Side-chain swaps in a minibinder against a bacterial ribosomal protein N-acetylase

The surface that the binder covered on this bacterial acetyltransferase, a ribosomal protein N-acetylase, was largely hydrophobic. Several helices supplied leucines and aromatic rings, a loop running into a helix offered exposed backbone, and charged residues lay around the margins. All structures and effects on binding described here came from a prediction model, so they are plausible estimates and not measurements.

Target sequence: MSPGAETWSSLSSLATETIRGEFAALRPLSVADAETTHQWRHAARAAYLNQSAATVEEQARWIAGRPASELNYIIELTSGEPVGMLSLIAIDLTHRRAESARFLIGDEALVKGAPVAVEAMKLLYAVGFDRLGLERIHGLIEVRNHLMLKWQLYLGMKEEGRLRRHYLRDDEFIDAVALGLLADEYRRVSLPKMNALIALARSRPAAN

Starting binder, 65 residues: MSEEIKKEIKDIMDFFKKNFEGEDSKVTFTIEPDEDDPDYGVLDIDISDKDGFYFDGFEYRFRLD

The two are predicted to dock like this:
């Protein structure tokens, strides 16, 4: 059961809060992240993200200009090292929905062996469903991103449609798959699956 | 390593192959001794796309005896 509306967090309070997990944290994106995020978004691994700023200065202005309807995060290891990005965007508290977007692991060597991607997603869903009281989180995945689609379907998102020629990338029109996750599905399906994956990595013997 | 632990490792590997391995994705497994505790082994699980770009990963520690 989700908390009642009187216990939900405000968007403005969340915009400055770091959300901490066991292996990773989501901290608010700031203009100080412009160089790192510019580098990540121009790497080959970012091919499925929308076009990014041409320069670090443009990236900083883009960060500073993010609307109040977004929560943009840097994914950090518990050591404080930034390793990726993840966001809730188009947050609509009247209709109680948002879009998960901008997921990227920027430094795979630093995250190897730790369940950072799944924990970052768990933390984002907790912000949306448990802290903001959303009913629905949705997303778009371009059709060539087969692993992300498989991942999201495994974690409980449901396919809701196909948007024909939704992206123009490298002079090619590309379809997108529309996905959605409801609050009940998050609690009943997604959260147990994410917790099970995270628990696998939590293997620590008791000291005697 | 006990037969019980061997079965558990096989079950974990089968689970990740079933759910995440495919034409456009790879699941890689490595088993090594734990660097900090000689009584333990570590199963490293790496999920990547077919171009080798890392997606997520897991480390499972298990007793060798």
């Amino acid at each position: 059961m989700s908390p009642g509306a009187e216990t939900w967090s405000s968007l403005s309070s969340l915009a400055t809060e770091t959300i901490r997990g066991e292996f990773a944290a989501l901290r608010p994106l700031s203009v100080a992240d412009a160089e790192t995020t510019h580098q990540w978004r121009h790497a080959a691994r970012a091919a499925y993200l929308n076009q990014s700023a041409a320069t670090v200065e443009e990236q900083a202005r883009w960060i500073a200009g993010r609307p109040a309807s977004e929560l943009n995060y840097i994914i950090e290891l518990t050591s404080g090292e930034p390793v990726g990005m993840l966001s809730l965007i188009a947050i609509d508290l009247t209709h109680r929905r948002a879009e998960s977007a901008r997921f990227l692991i920027g430094d795979e060597a630093l995250v190897k062996g730790a369940p950072v991607a799944v924990e970052a997603m768990k933390l984002l869903y907790a912000v949306g469903f448990d802290r903001l009281g959303l009913e629905r989180i949705h997303g778009l995945i371009e059709v060539r991103n087969h692993l992300m689609l498989k991942w999201q379907l495994y974690l409980g998102m449901k396919e809701e449609g196909r948007l024909r020629r939704h992206y123009l990338r490298d002079d090619e029109f590309i379809d997108a798959v529309a996905l959605g996750l409801l609050a009940d599905e998050y609690r009943r399906v997604s959260l147990p699956k994410m917790n099970a994956l995270i628990a696998l990595a939590r293997s620590r013997p008791a000291a005697n | 390593m006990s037969e019980e632990i061997k079965k558990e490792i096989k079950d974990i590997m089968d689970f990740f192959k079933k759910n995440f391995e495919g034409e456009d994705s790879k699941v890689t497994f490595t088993i090594e001794p734990d660097e900090d505790d000689p009584d333990y082994g570590v199963l490293d699980i790496d999920i990547s796309d077919k171009d080798g770009f890392y997606f997520d990963g897991f480390e499972y520690r298990f007793r060798l005896d």

The binder's first helix laid Phe15, Phe16 and Phe20 across target Trp151, Tyr154, Leu197 and Leu200. Its third strand and the preceding loop, from Phe53 to Arg61, supplied much of the remaining interface. Each candidate was made from the best design so far, called the reference, and compared with it.

The first candidate carried F16Y, and the predicted effect was strongly negative. Phe16, in the binder's first helix, had rested against target Leu197 and Leu200. With tyrosine, the binder could no longer be placed reliably. The added hydroxyl may have been costly to bury among leucine side chains, which cannot hydrogen bond to it. Phenylalanine stayed.

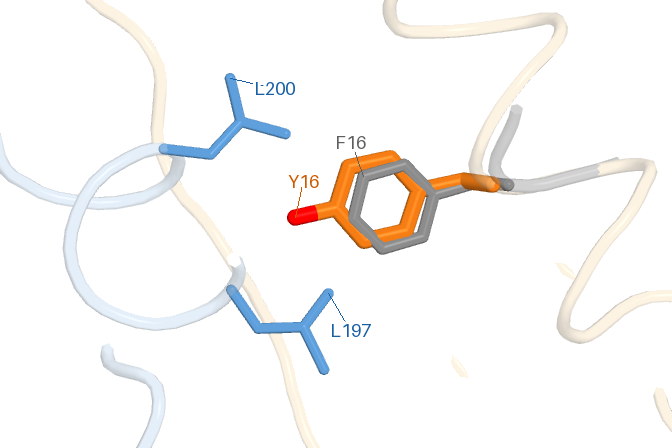
F16Y beside target Leu197 and Leu200, with the old side chain in gray, the new one in orange and target residues in blue. Each close-up shows one of several predicted models, with close polar atoms joined by dashes; the text counts only contacts that most of the models share.

With F55D, in the third strand, the modelled interface deteriorated badly. Binder Phe55 had occupied a pocket formed by target Phe103, Leu147, Met148 and Trp151, and the aspartate version yielded no trustworthy arrangement of the complex. A carboxylate there would presumably have to shed its water while filling little of the space. The starting design remained the reference.

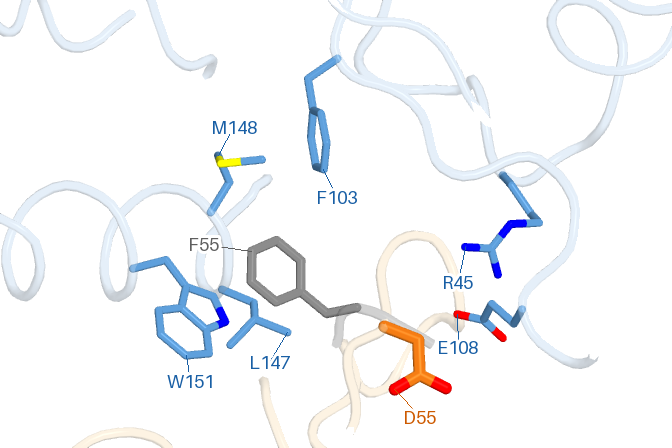
F55D among target Phe103, Leu147, Met148 and Trp151.

The next candidate combined D46E and E59K and came out far ahead in the prediction. In the binder's second strand, Asp46 had formed a salt bridge with target Lys112, whereas Glu46 simply lay against it. In the third strand, Lys59 still touched target Gly113 but lacked the backbone hydrogen bond that Glu59 had made to it. Binder Tyr60 also gained a contact with target Ser203. These contacts hardly explained so large a gain. Making an acidic binder less negative might have mattered, but neither swap was tested alone. Both were carried forward.

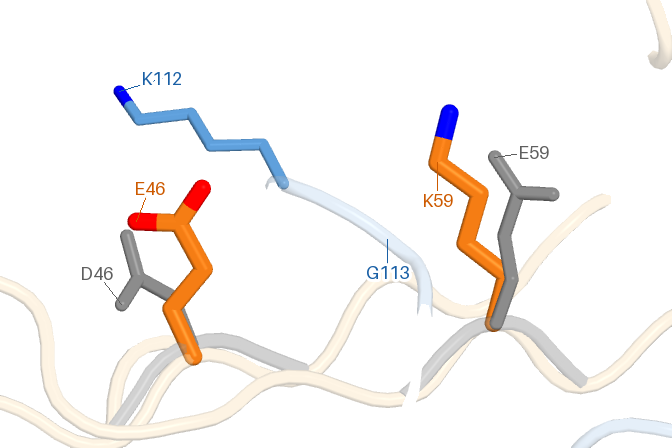
D46E and E59K with target Lys112 and Gly113.

E21D, in the loop after the first helix, was expected to help. Both the glutamate and the shorter aspartate only grazed target Lys150. The changes appeared elsewhere: binder Ser25 gained a hydrogen bond to Lys150, while binder Asp24 lost its hydrogen bond to target His146 and binder Tyr60 lost its new contact. The benefit was probably indirect, perhaps through an adjustment of the loop. Asp21 joined the reference.

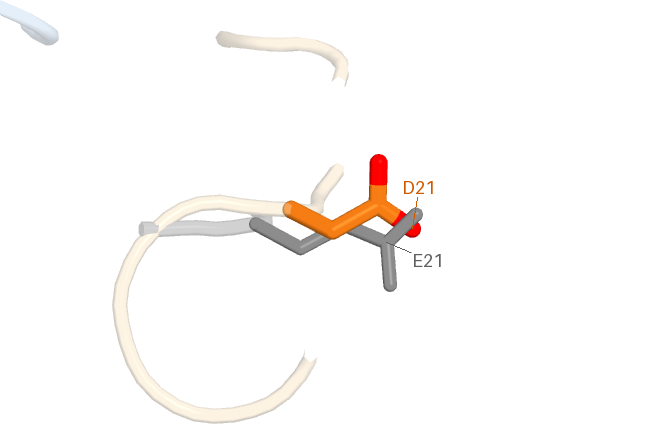
E21D, with no target residue near enough to be drawn.

Y54S, in the loop leading into the third strand, was expected to reduce affinity sharply. In the reference, binder Tyr54 lay across target Glu108, Val111 and Lys112, hydrogen bonded to the backbone of Val111, and used its own backbone to bond with target Arg45. Serine merely brushed Glu108. Binder Gly57 picked up a backbone hydrogen bond with target Ala114 and binder Phe58 reached target Trp151, while binder Ser25 left target Leu147. The gains apparently could not replace a ring that provided both broad packing and a polar tip, and tyrosine was retained.

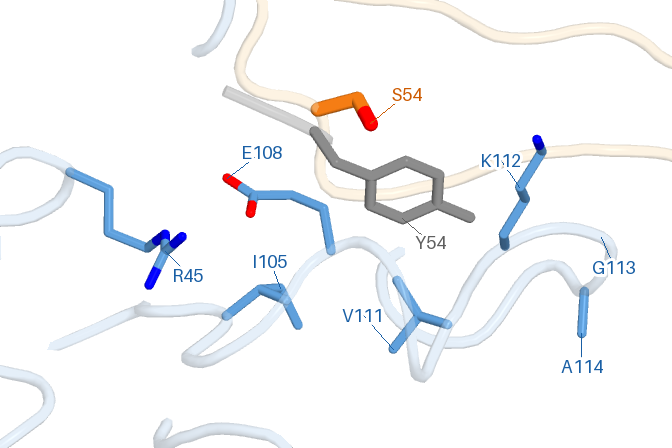
Y54S with target Arg45, Glu108, Val111 and Lys112 and their neighbours.

The modelled interface improved with F55L. Leucine kept the contacts with target Phe103, Leu147 and Trp151 and gave up the one with Met148. Taken with the aspartate result, this suggested that the pocket needed a hydrophobic occupant but not necessarily an aromatic one. A smaller, branched side chain may have fitted more comfortably even though it touched less. Leu55 was carried forward.

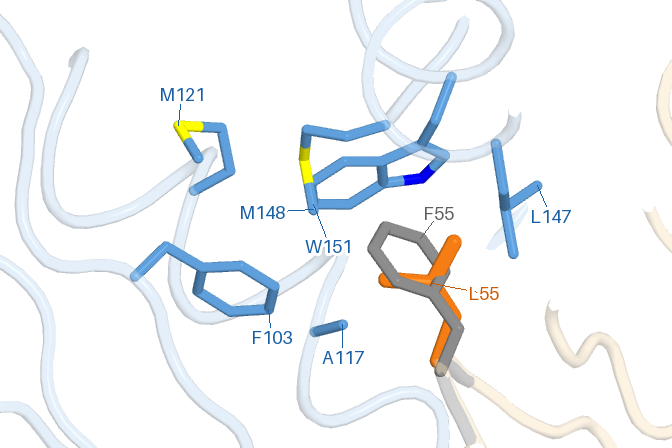
F55L surrounded by target Phe103, Ala117, Met121, Leu147, Met148 and Trp151.

A candidate pairing F53Y with L55F came out behind in the prediction. In the binder's loop, Tyr53 lay against target Ala44 and Arg45 just as phenylalanine had, and the restored Phe55 regained target Met148. Since leucine had already beaten phenylalanine at position 55 as a single swap, the reversal was the likelier cause. Neither change was kept.

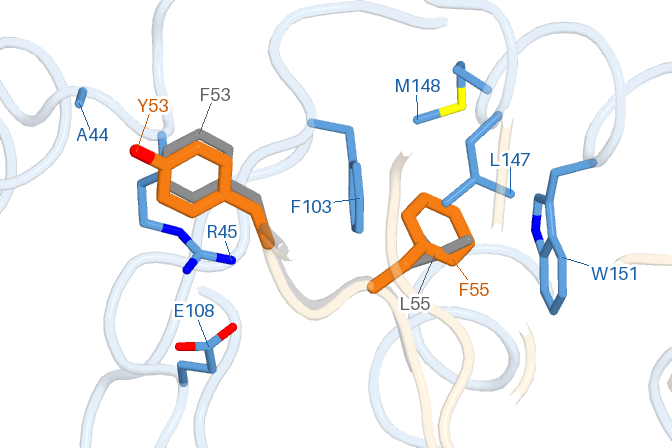
F53Y and L55F with target Ala44, Arg45, Phe103, Leu147, Met148 and Trp151.

For D56S, in the third strand, the predicted effect was large and negative. Binder Asp56 had nestled against target Pro115 and Ala117 and hydrogen bonded to the backbone of Val116, Ala117 and Val118. Those residues begin a helix, where free amide groups and the helix dipole make a natural site for a carboxylate. Serine lost that whole network and touched target Trp151 instead, probably because it was too short and lacked the charge to cap the helix in the same way. Aspartate stayed.

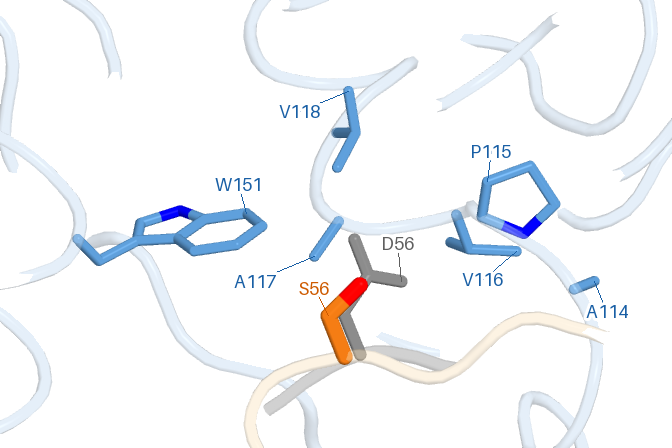
D56S beside target Ala114 through Val118 and Trp151.

D24S, in the loop before the first strand, was expected to hurt considerably. Both aspartate and serine sat against target His146, so the contacts did not account for the loss. The aspartate may have steadied the loop or complemented the charge of nearby target Lys150. The reference was unchanged.

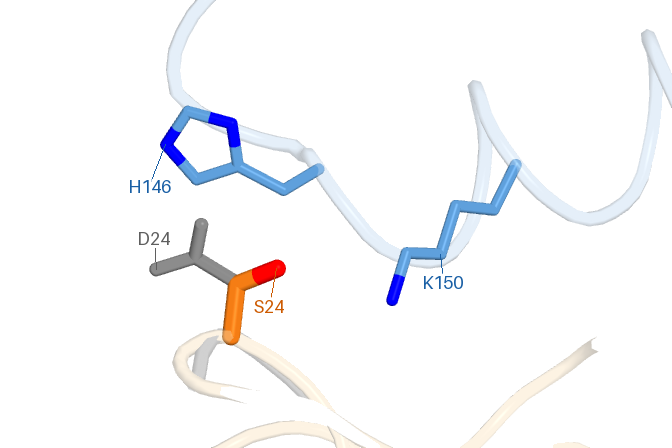
D24S near target His146 and Lys150.

F58P, in the third strand, made the modelled interface deteriorate severely. Binder Phe58 had sat among target Pro115, Val118 and Leu197, and with proline no dependable placement of the binder emerged. Proline removes both the aromatic ring and the backbone amide hydrogen, so lost packing and a distorted strand could each have contributed. Phenylalanine remained.

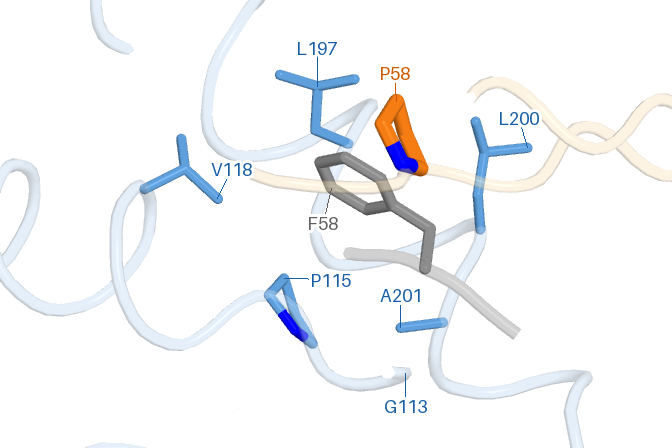
F58P with target Pro115, Val118, Leu197 and Leu200.

The K59I candidate fell far behind in the prediction. Isoleucine met target Gly113 much as lysine had, leaving no explanation in the contacts. The result fitted the idea that a positive charge was useful at this third-strand position, although the shape of a rigid, branched side chain could also have been responsible. Lys59 was kept.

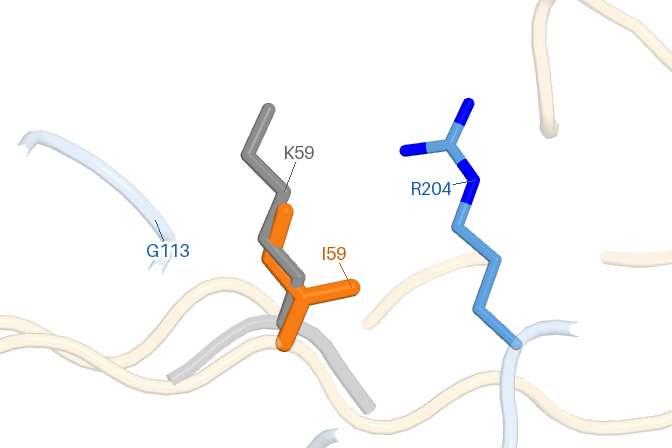
K59I with target Gly113 and Arg204.

Farther along that strand, R61E left the prediction essentially unchanged. Binder Arg61 had hydrogen bonded through its backbone to target Ser203. Glutamate instead lay against target Arg204 and formed a salt bridge with it. Binder Asp34 also paired with Arg204, and binder Tyr40 bonded to the backbone of target Pro205. Polar contacts at an interface edge compete with water, which may be why these brought no net gain. The swap was not adopted.

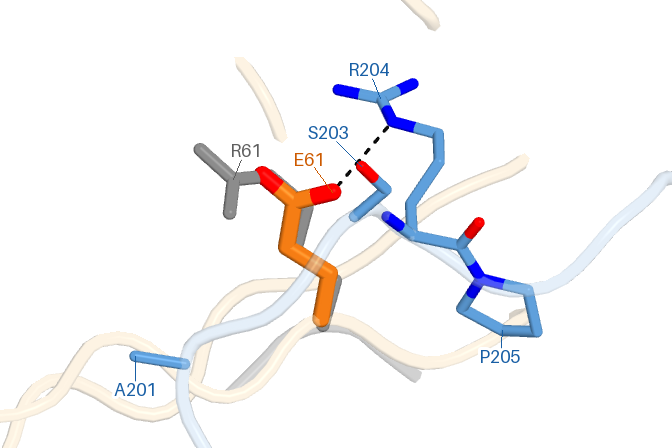
R61E alongside target Ala201, Ser203, Arg204 and Pro205.

With F15S, in the first helix, the modelled interface deteriorated. Binder Phe15 had bridged target Tyr154 and Leu197, whereas serine found no consistent partner. Removing the ring probably left part of that hydrophobic patch uncovered, and the reference kept its phenylalanine.

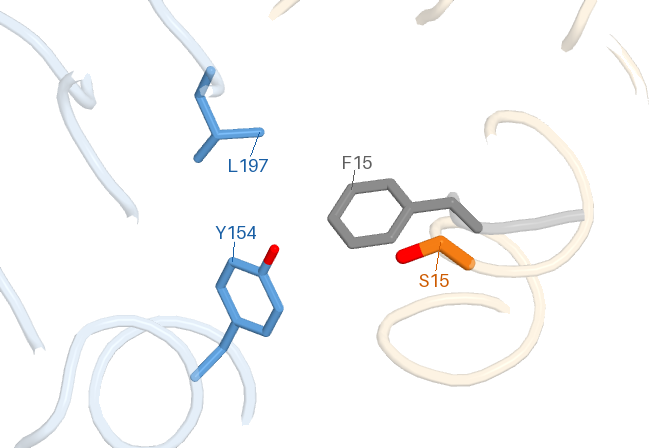
F15S beside target Tyr154 and Leu197.

F53S, in the loop before the third strand, came out about level in the prediction. Binder Phe53 had leaned on target Ala44 and Arg45, while serine only skimmed target Arg45 and Glu108. The ring's packing on this more polar margin apparently contributed little, in contrast to that of its binder neighbour Tyr54. The reference kept Phe53.

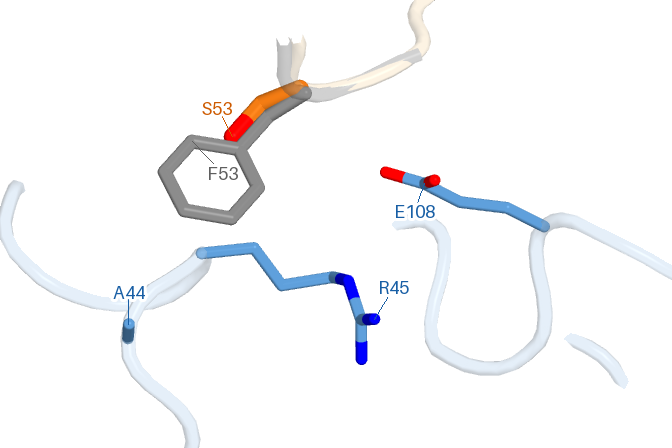
F53S near target Ala44, Arg45 and Glu108.

For F53Y on its own, the predicted effect was roughly neutral. Tyrosine covered target Ala44 and Arg45 as phenylalanine had, and its hydroxyl added no hydrogen bond to the target. This supported the reading that the return to Phe55 had caused the earlier pair's setback. The swap was not carried forward.

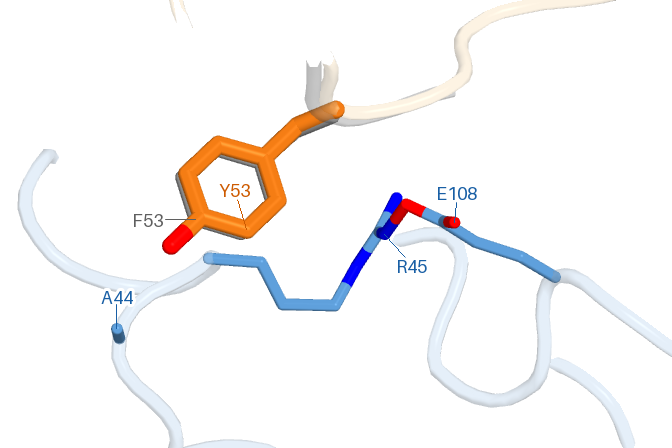
F53Y with target Ala44, Arg45 and Glu108.

The best design overall carried E21D, D46E, F55L and E59K. It came out far ahead of the starting binder in the prediction, and its interface was modelled with confidence.

Final binder sequence: MSEEIKKEIKDIMDFFKKNFDGEDSKVTFTIEPDEDDPDYGVLDIEISDKDGFYLDGFKYRFRLD

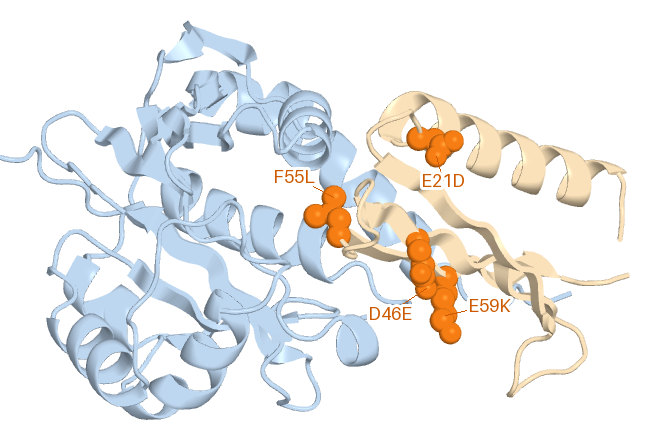
The whole final complex, with the target in pale blue, the binder in pale orange and the side chains that differ from the start as orange spheres.

The predictions favored a binder anchored by its third strand and the loop before it. That meant a tyrosine at 54 lying across target Glu108, Val111 and Lys112, a hydrophobic residue at 55 in the pocket by target Phe103 and Trp151, with leucine preferred to phenylalanine, an aspartate at 56 capping the target helix that starts at Val116, and a phenylalanine at 58. From the binder's first helix, they favored phenylalanines at 15 and 16 over target Tyr154, Leu197 and Leu200. Around this core they preferred binder Asp21, Asp24 and Lys59, the last introduced together with Glu46, for reasons the contacts left unclear, while positions 53 and 61 tolerated the single swaps tried. They disfavored a charge at 55, an added hydroxyl at 16, proline at 58, isoleucine at 59, and trimming 15, 24, 54 or 56 to serine.